User: My target is molybdenum cofactor guanylyltransferase from Colwelliaceae: MAAVNHGCIGIVLAGGLSSRMGSDKAQLMRDNKSMLDFSTQLLNEVGVDRVVVSGNNYHVPDIFPQQGPVGGIYSVFNQVPCQAALIIPIDLPLMDTETLTSLKQAGQVLSKAVHFDDHSLPLYLPNNAFTELFFEQKIQVHLNSTGKGPSIKAMLKQVPHQTIKCRKASALTNTNTPNQWQQVQSQIFMPTRSN

My starting minibinder has 81 residues: SDKIIDYKNIRFRVEYKDGYVVILRMETGTTMSVPSEDFTLEIIKDYKKYAIRFGDSADFFEIIDGMAAMYDEVKELIEEG

Co-folded model of the target and the binder:
Amino acid sequence: MAAVNHGCIGIVLAGGLSSRMGSDKAQLMRDNKSMLDFSTQLLNEVGVDRVVVSGNNYHVPDIFPQQGPVGGIYSVFNQVPCQAALIIPIDLPLMDTETLTSLKQAGQVLSKAVHFDDHSLPLYLPNNAFTELFFEQKIQVHLNSTGKGPSIKAMLKQVPHQTIKCRKASALTNTNTPNQWQQVQSQIFMPTRSN
Amino acid sequence: SDKIIDYKNIRFRVEYKDGYVVILRMETGTTMSVPSEDFTLEIIKDYKKYAIRFGDSADFFEIIDGMAAMYDEVKELIEEG
Repeated sequence: MAAVNHGCIGIVLAGGLSSRMGSDKAQLMRDNKSMLDFSTQLLNEVGVDRVVVSGNNYHVPDIFPQQGPVGGIYSVFNQVPCQAALIIPIDLPLMDTETLTSLKQAGQVLSKAVHFDDHSLPLYLPNNAFTELFFEQKIQVHLNSTGKGPSIKAMLKQVPHQTIKCRKASALTNTNTPNQWQQVQSQIFMPTRSN
Repeated sequence: SDKIIDYKNIRFRVEYKDGYVVILRMETGTTMSVPSEDFTLEIIKDYKKYAIRFGDSADFFEIIDGMAAMYDEVKELIEEG
């Protein structure tokens, strides 16, 4: 018998133009793993049907380069059959399986886009009429545009969505600079128990 | 400017703000926005067509039906600014 959560894939957003790290964030090392490997392992532990890496040099290249992370998500939905995606960035070195599982479960129960307060990612995004129409109106129409594609936040505005609280706020700590990366490493080796 | 609109047993809060029609289904907390230039009878028809094709939930059909039922009121809200 198929489970209720059948058809949820995981997407790691590895494509990007971030220059603040001076290199591809997906290749930064956490313990003995790259952030890409770490993020992929988290999604596998959550139990998504498959993990897809979005980006021109990764599993599913962007169909519409220059459309940013939403273009990457569209490219995955266009090429990989799914009913929903659990989408994570690669700059959350303190993210854990429990936090992502709570997000996936909330999204499956609510049948809409769900994200944590004040954070557009990680995101549970259903593949539904509103998502498809958003892509048709905002991505497919502007195939030859030289402008930026919509942000994750702009996409979320235009699909049915809801926020939930993250019980472990440290899981949402991101790293945008080498200094932030060094600070996070002390937490990885000496983690504190959260309430 | 905003309005609370009851359609059948569903309560919506609808607001026109910053060029967007913001729709909240109060019972579920479901929120979405549509740019005012995109809020047309054609887009509501497309939502229905796609929702049937995807087999979307009753919640989404109720939101789409609500948009159709309150279309004229929302257009007046947009014109009032």

Where does it sit?

Advisor: One binder strand pairs with the target backbone at K157 and H161, while two helices cover a hydrophobic patch formed by target A129, F130, L133 and P160. Charged target residues, including K112, E132, E136 and K138, lie around it. Throughout, residues numbered above 100 are the target's and the rest are the binder's. The structures and binding effects, however plausible, are computed rather than measured.

User: Binder F60 rests against target N128, F130 and P160. Is F to S at position 60 deleterious to binding?

Advisor: Yes, it is predicted to be deleterious. No reliable pose emerges; serine may be too small and polar to cover this patch.

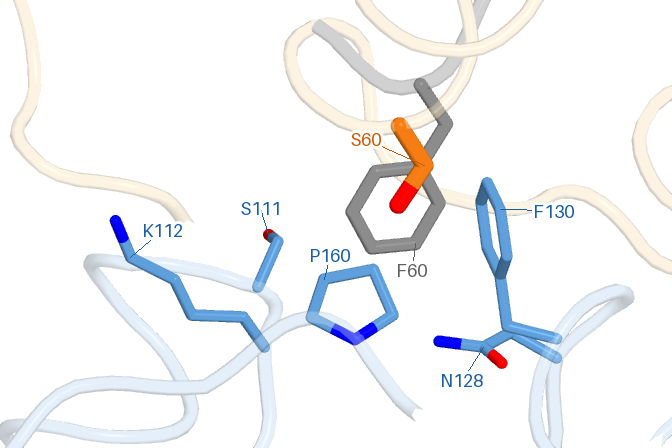
F to S at position 60, overlaid on the parent pose near target N128, F130 and P160, with the old side chain gray, the new orange and target residues blue. The close-ups each come from a single predicted structure, whose polar contacts are dashed; the description keeps to bonds found in a majority of the models.

User: So if I introduce F to N at position 60, replacing the same ring, does binding go down?

Advisor: Yes, predicted binding drops. The pose is again uncertain, suggesting that this parent sequence relies on the ring's packing.

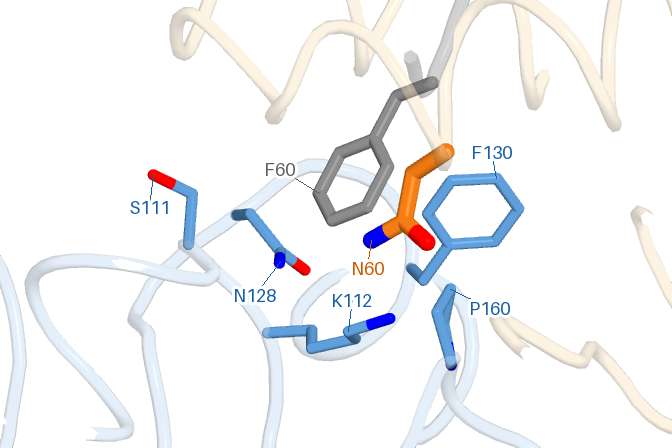
F to N at position 60, overlaid on the parent pose near target N128, F130 and P160.

User: Binder F54 touches target N127, N128, A129 and E132. Is F to K at position 54 an improvement or a regression?

Advisor: A predicted improvement, and it becomes the parent sequence. K54 hydrogen-bonds to N127, and both it and binder R53 form salt bridges with E132. Lysine probably suits this polar rim better.

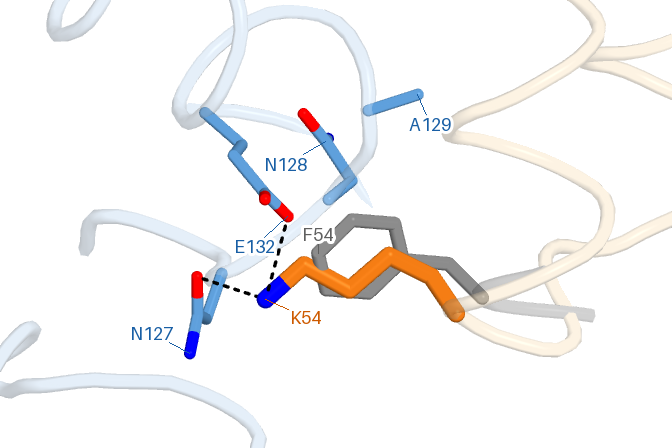
F to K at position 54, beside target N127 and E132.

User: Binder Y50 lies against target A129, E132, L133 and E136, hydrogen-bonding to the last. Is Y to F at position 50 deleterious?

Advisor: Yes, by prediction. F50 keeps the packing but loses the hydrogen bond, so the hydroxyl appears useful.

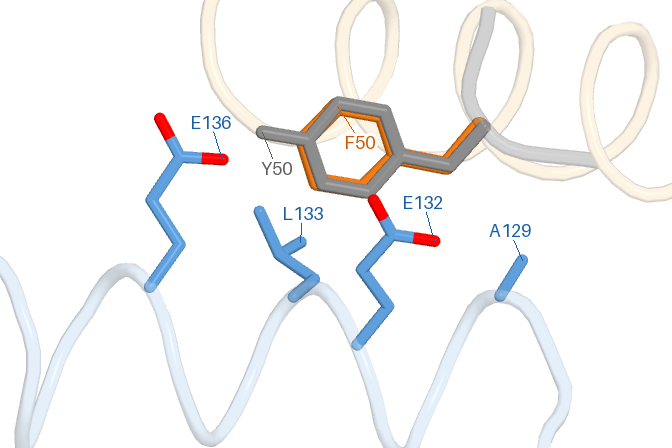
Y to F at position 50, beside target L133 and E136.

User: Binder I43 only grazes target L133 and Q137. If I introduce I to N at position 43, does binding go down?

Advisor: No, predicted binding goes up, and the swap is kept. N43 packs against L133 and hydrogen-bonds to Q137, a bond isoleucine cannot make and the likely source of the gain.

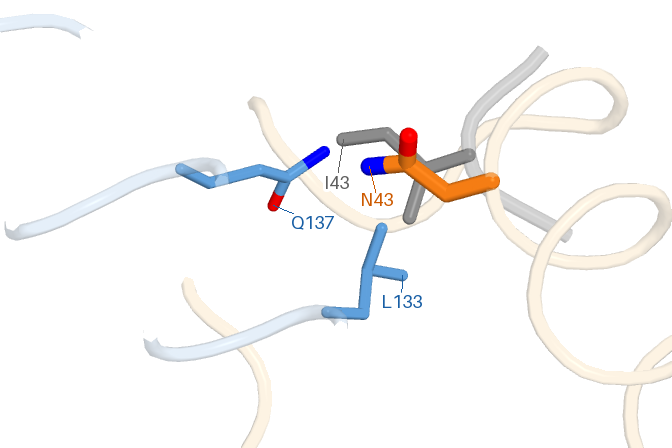
I to N at position 43, beside target L133 and Q137.

User: Binder K54 links target N127 and E132. Is K to T at position 54 an improvement or a regression?

Advisor: A large predicted regression. T54 merely brushes A129 and E132, and seems too short to make either polar link.

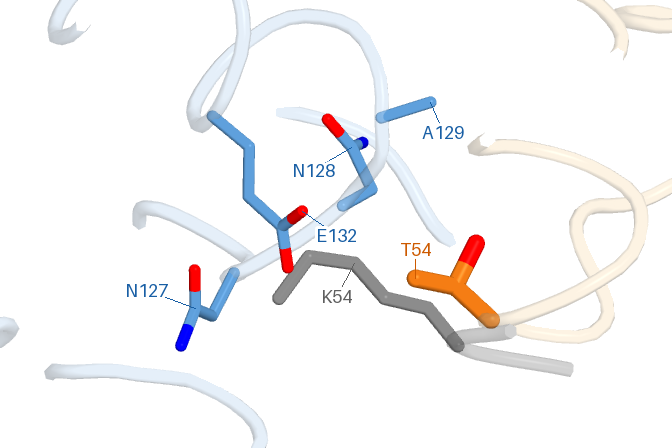
K to T at position 54, beside target N127, A129 and E132.

User: Binder D59 has no lasting target contact. Is D to E at position 59 deleterious?

Advisor: No, it is modelled as advantageous and joins the parent sequence. E59 forms a salt bridge with target K112, presumably because the extra methylene brings its charge within reach.

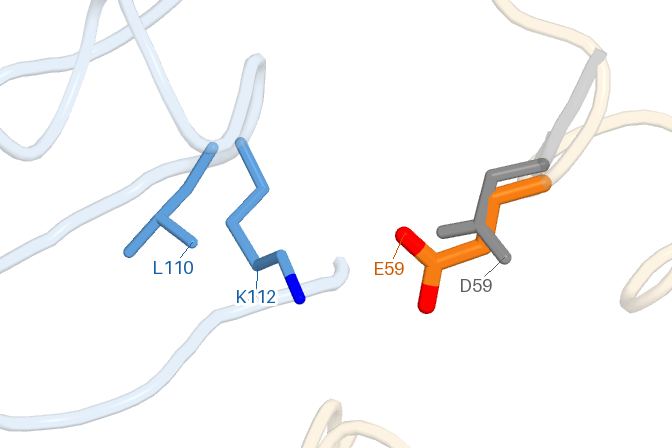
D to E at position 59, beside target K112.

User: Binder M32 nestles against target F130, Q158, V159 and P160. With M to N at position 32, does binding go down?

Advisor: Yes, computed binding drops sharply. N32 retains only V159 and P160. A short amide probably cannot replace methionine's long nonpolar reach toward F130.

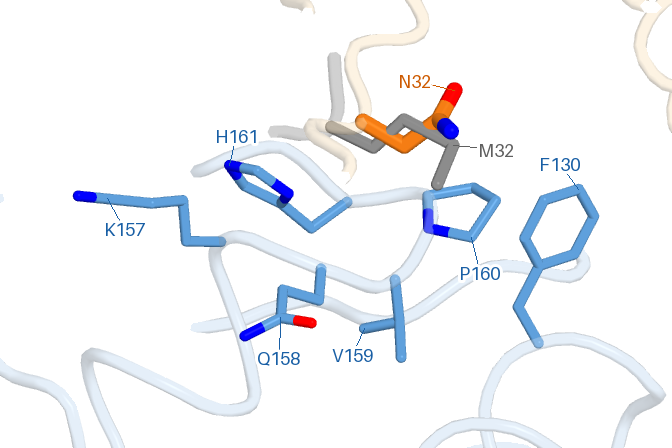
M to N at position 32, beside target F130, V159 and P160.

User: Binder N43 touches target L133 and bonds to Q137. Is the variant with N to Y at position 43 an improvement or a regression?

Advisor: A large regression in the predictions. Y43 touches both residues but loses the hydrogen bond, suggesting that a compact polar group fits better.

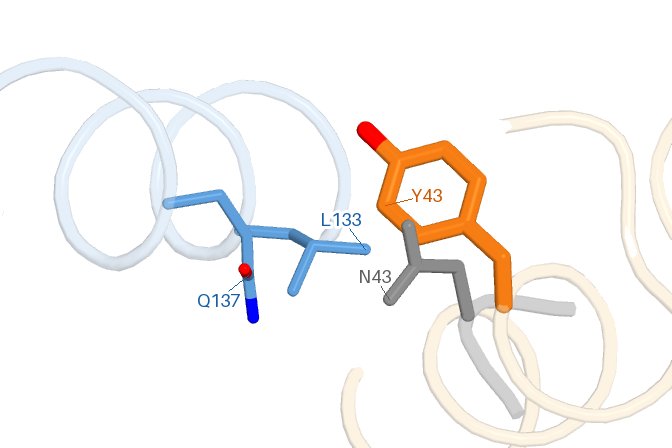
N to Y at position 43, beside target L133 and Q137.

User: Binder Y50 bonds to target E136, while A51 hardly reaches A129. Is Y to W at position 50, together with A to M at position 51, deleterious?

Advisor: Yes, it is predicted to be strongly deleterious. W50 loses the E136 bond and the A129 contact, M51 meets A129 and F130, and binder K54 loses its bond to N127. Added bulk may shift the helix, but neither swap can be blamed alone.

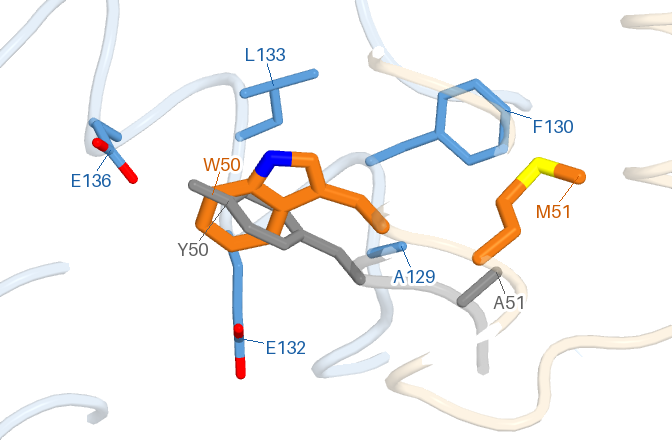
Y to W at position 50 and A to M at position 51, beside target A129, F130 and E136.

User: If I replace that tyrosine's ring and hydroxyl through Y to Q at position 50, does binding go down?

Advisor: Yes, predicted binding falls steeply. Q50 still hydrogen-bonds to target E136 and touches A129 and L133, but no longer packs against E132 or E136. The bond alone is apparently insufficient.

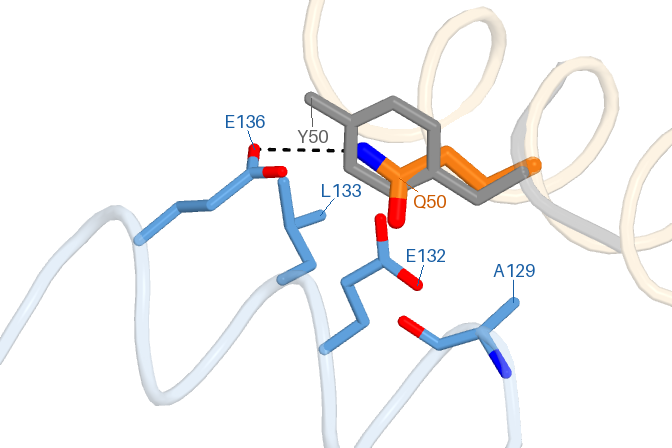
Y to Q at position 50, beside target E132, L133 and E136.

User: Binder D38 forms a salt bridge with target K138. Is D to E at position 38 an improvement or a regression?

Advisor: A predicted regression. E38 makes the same bridge, so the contacts do not explain it.

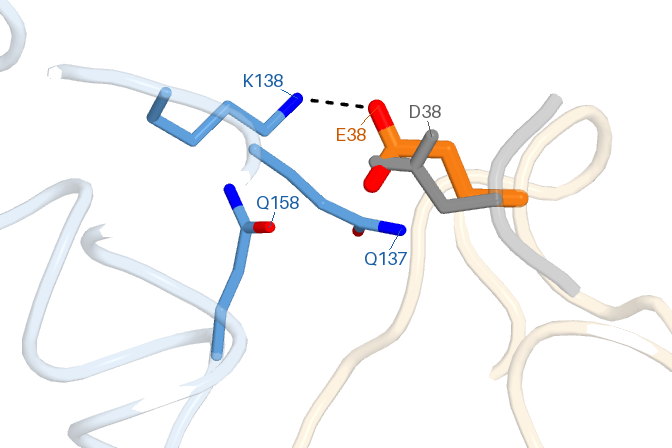
D to E at position 38, beside target K138.

User: Binder R53 pairs with target E132. Is R to E at position 53 deleterious?

Advisor: No, it is modelled as neutral, and the parent sequence keeps R53. E53 makes no stable contact. That bridge seems dispensable, perhaps because binder K54 also engages E132.

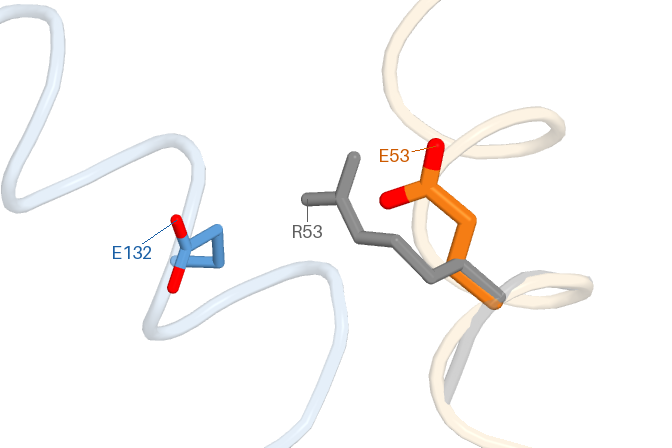
R to E at position 53, beside target E132.

User: Binder K54 links target N127 and E132, and F60 now touches K112, N128, F130 and P160. If I introduce K to R at position 54 and F to N at position 60, does binding go down?

Advisor: No, predicted binding goes up, and both swaps carry forward. R54 keeps the E132 bridge and hydrogen-bonds to both the side chain and backbone of N127. N60 touches only F130, while binder D56 gains packing with A129 and I63 with P160. These additions may offset the lost ring, since N60 alone fares worse in the starting sequence, but no variant isolates R54.

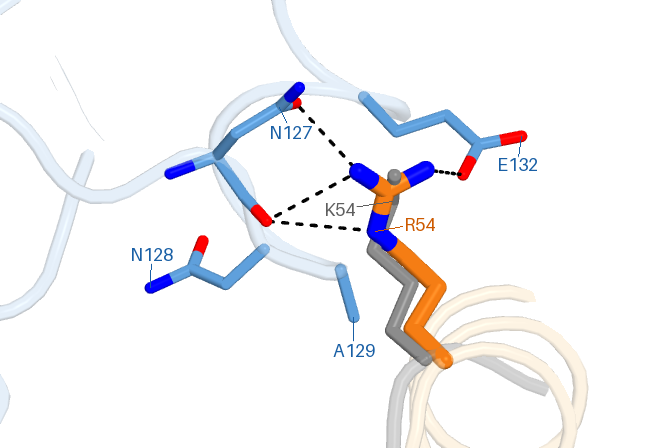
K to R at position 54, beside target N127 and E132.

User: Binder Y50 still covers target A129, E132 and L133 and bonds to E136. Is Y to K at position 50 an improvement or a regression?

Advisor: Neither; it is predicted to perform on par, so Y50 stays. K50 keeps that packing and forms a salt bridge with E136, apparently filling both of tyrosine's roles.

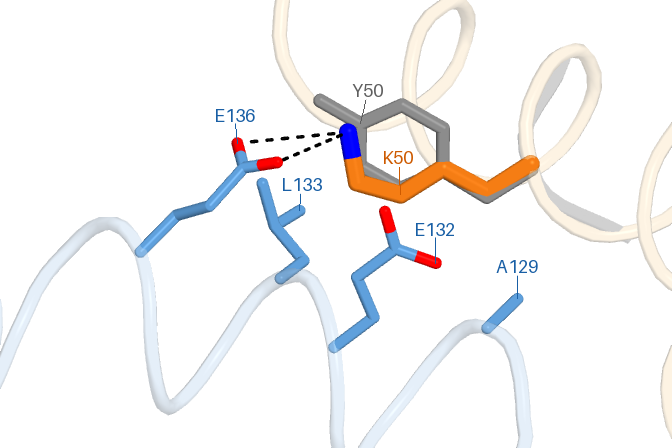
Y to K at position 50, beside target E132, L133 and E136.

User: Binder Y50 holds target E136, and R54 holds N127 and E132. Is Y to K at position 50 plus R to H at position 54 deleterious?

Advisor: No, the computed effect is neutral, and neither swap is kept. K50 again bridges to E136, while H54 hydrogen-bonds to E132 and the N127 backbone. Reaching both partners may matter more than carrying a full charge.

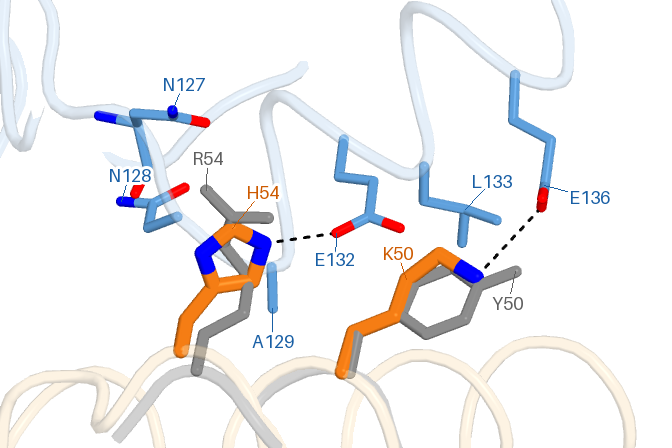
Y to K at position 50 and R to H at position 54, beside target N127, E132 and E136.

User: Binder D46 touches target L133 near the like-charged E136, and N60 touches F130. With D to F at position 46 and N to M at position 60, does binding go down?

Advisor: No, predicted binding holds steady, and the parent sequence stands. F46 keeps L133 without the charge repulsion and M60 adds P160, but binder D56 loses its packing with A129. Gains and losses may cancel, though the separate effects are unknown.

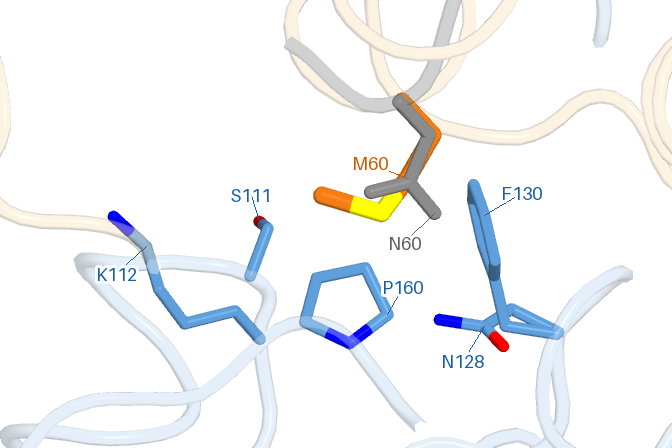
N to M at position 60, beside target F130 and P160.

User: Which design comes out best overall?

Advisor: The predictions place this one far above the start: SDKIIDYKNIRFRVEYKDGYVVILRMETGTTMSVPSEDFTLENIKDYKKYAIRRGDSAENFEIIDGMAAMYDEVKELIEEG

It carries I to N at position 43, F to R at position 54, D to E at position 59 and F to N at position 60, and its interface is modelled with confidence.

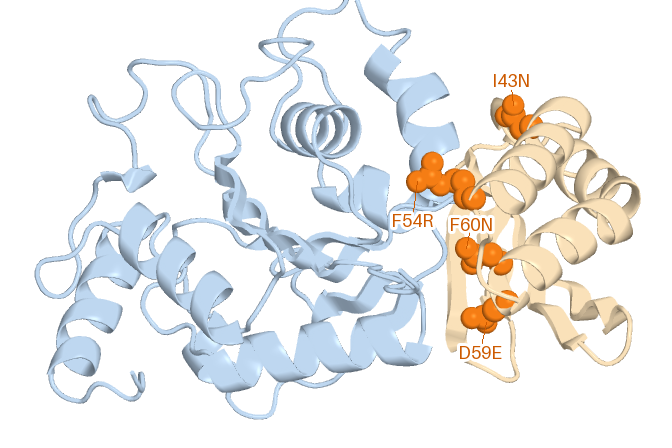
The final complex, with the target pale blue, the binder pale orange and side chains that differ from the start as orange spheres.

User: What does this target want from a binder?

Advisor: The predictions favor a hydrophobic center ringed by polar side chains of the right length. Binder T31 and S33 pair with the target backbone, while M32, Y47 and I64 cover target F130, with a long nonpolar chain preferred at 32.

On the rim, they favor a compact hydrogen-bonding residue at 43 for target Q137, glutamate at 59 for K112 and aspartate at 38 for K138. Position 50 does best with both packing and a polar link to E136, as tyrosine or lysine provides. Position 54 does best bonding to both N127 and E132, as lysine, arginine and histidine can. Position 53 appears more tolerant.

They disfavor asparagine at 32, tyrosine at 43, threonine at 54 and giving up either role at 50. A small polar residue at 60 is risky: it does well only in variants that also carry arginine or histidine at 54 and the swaps at 43 and 59.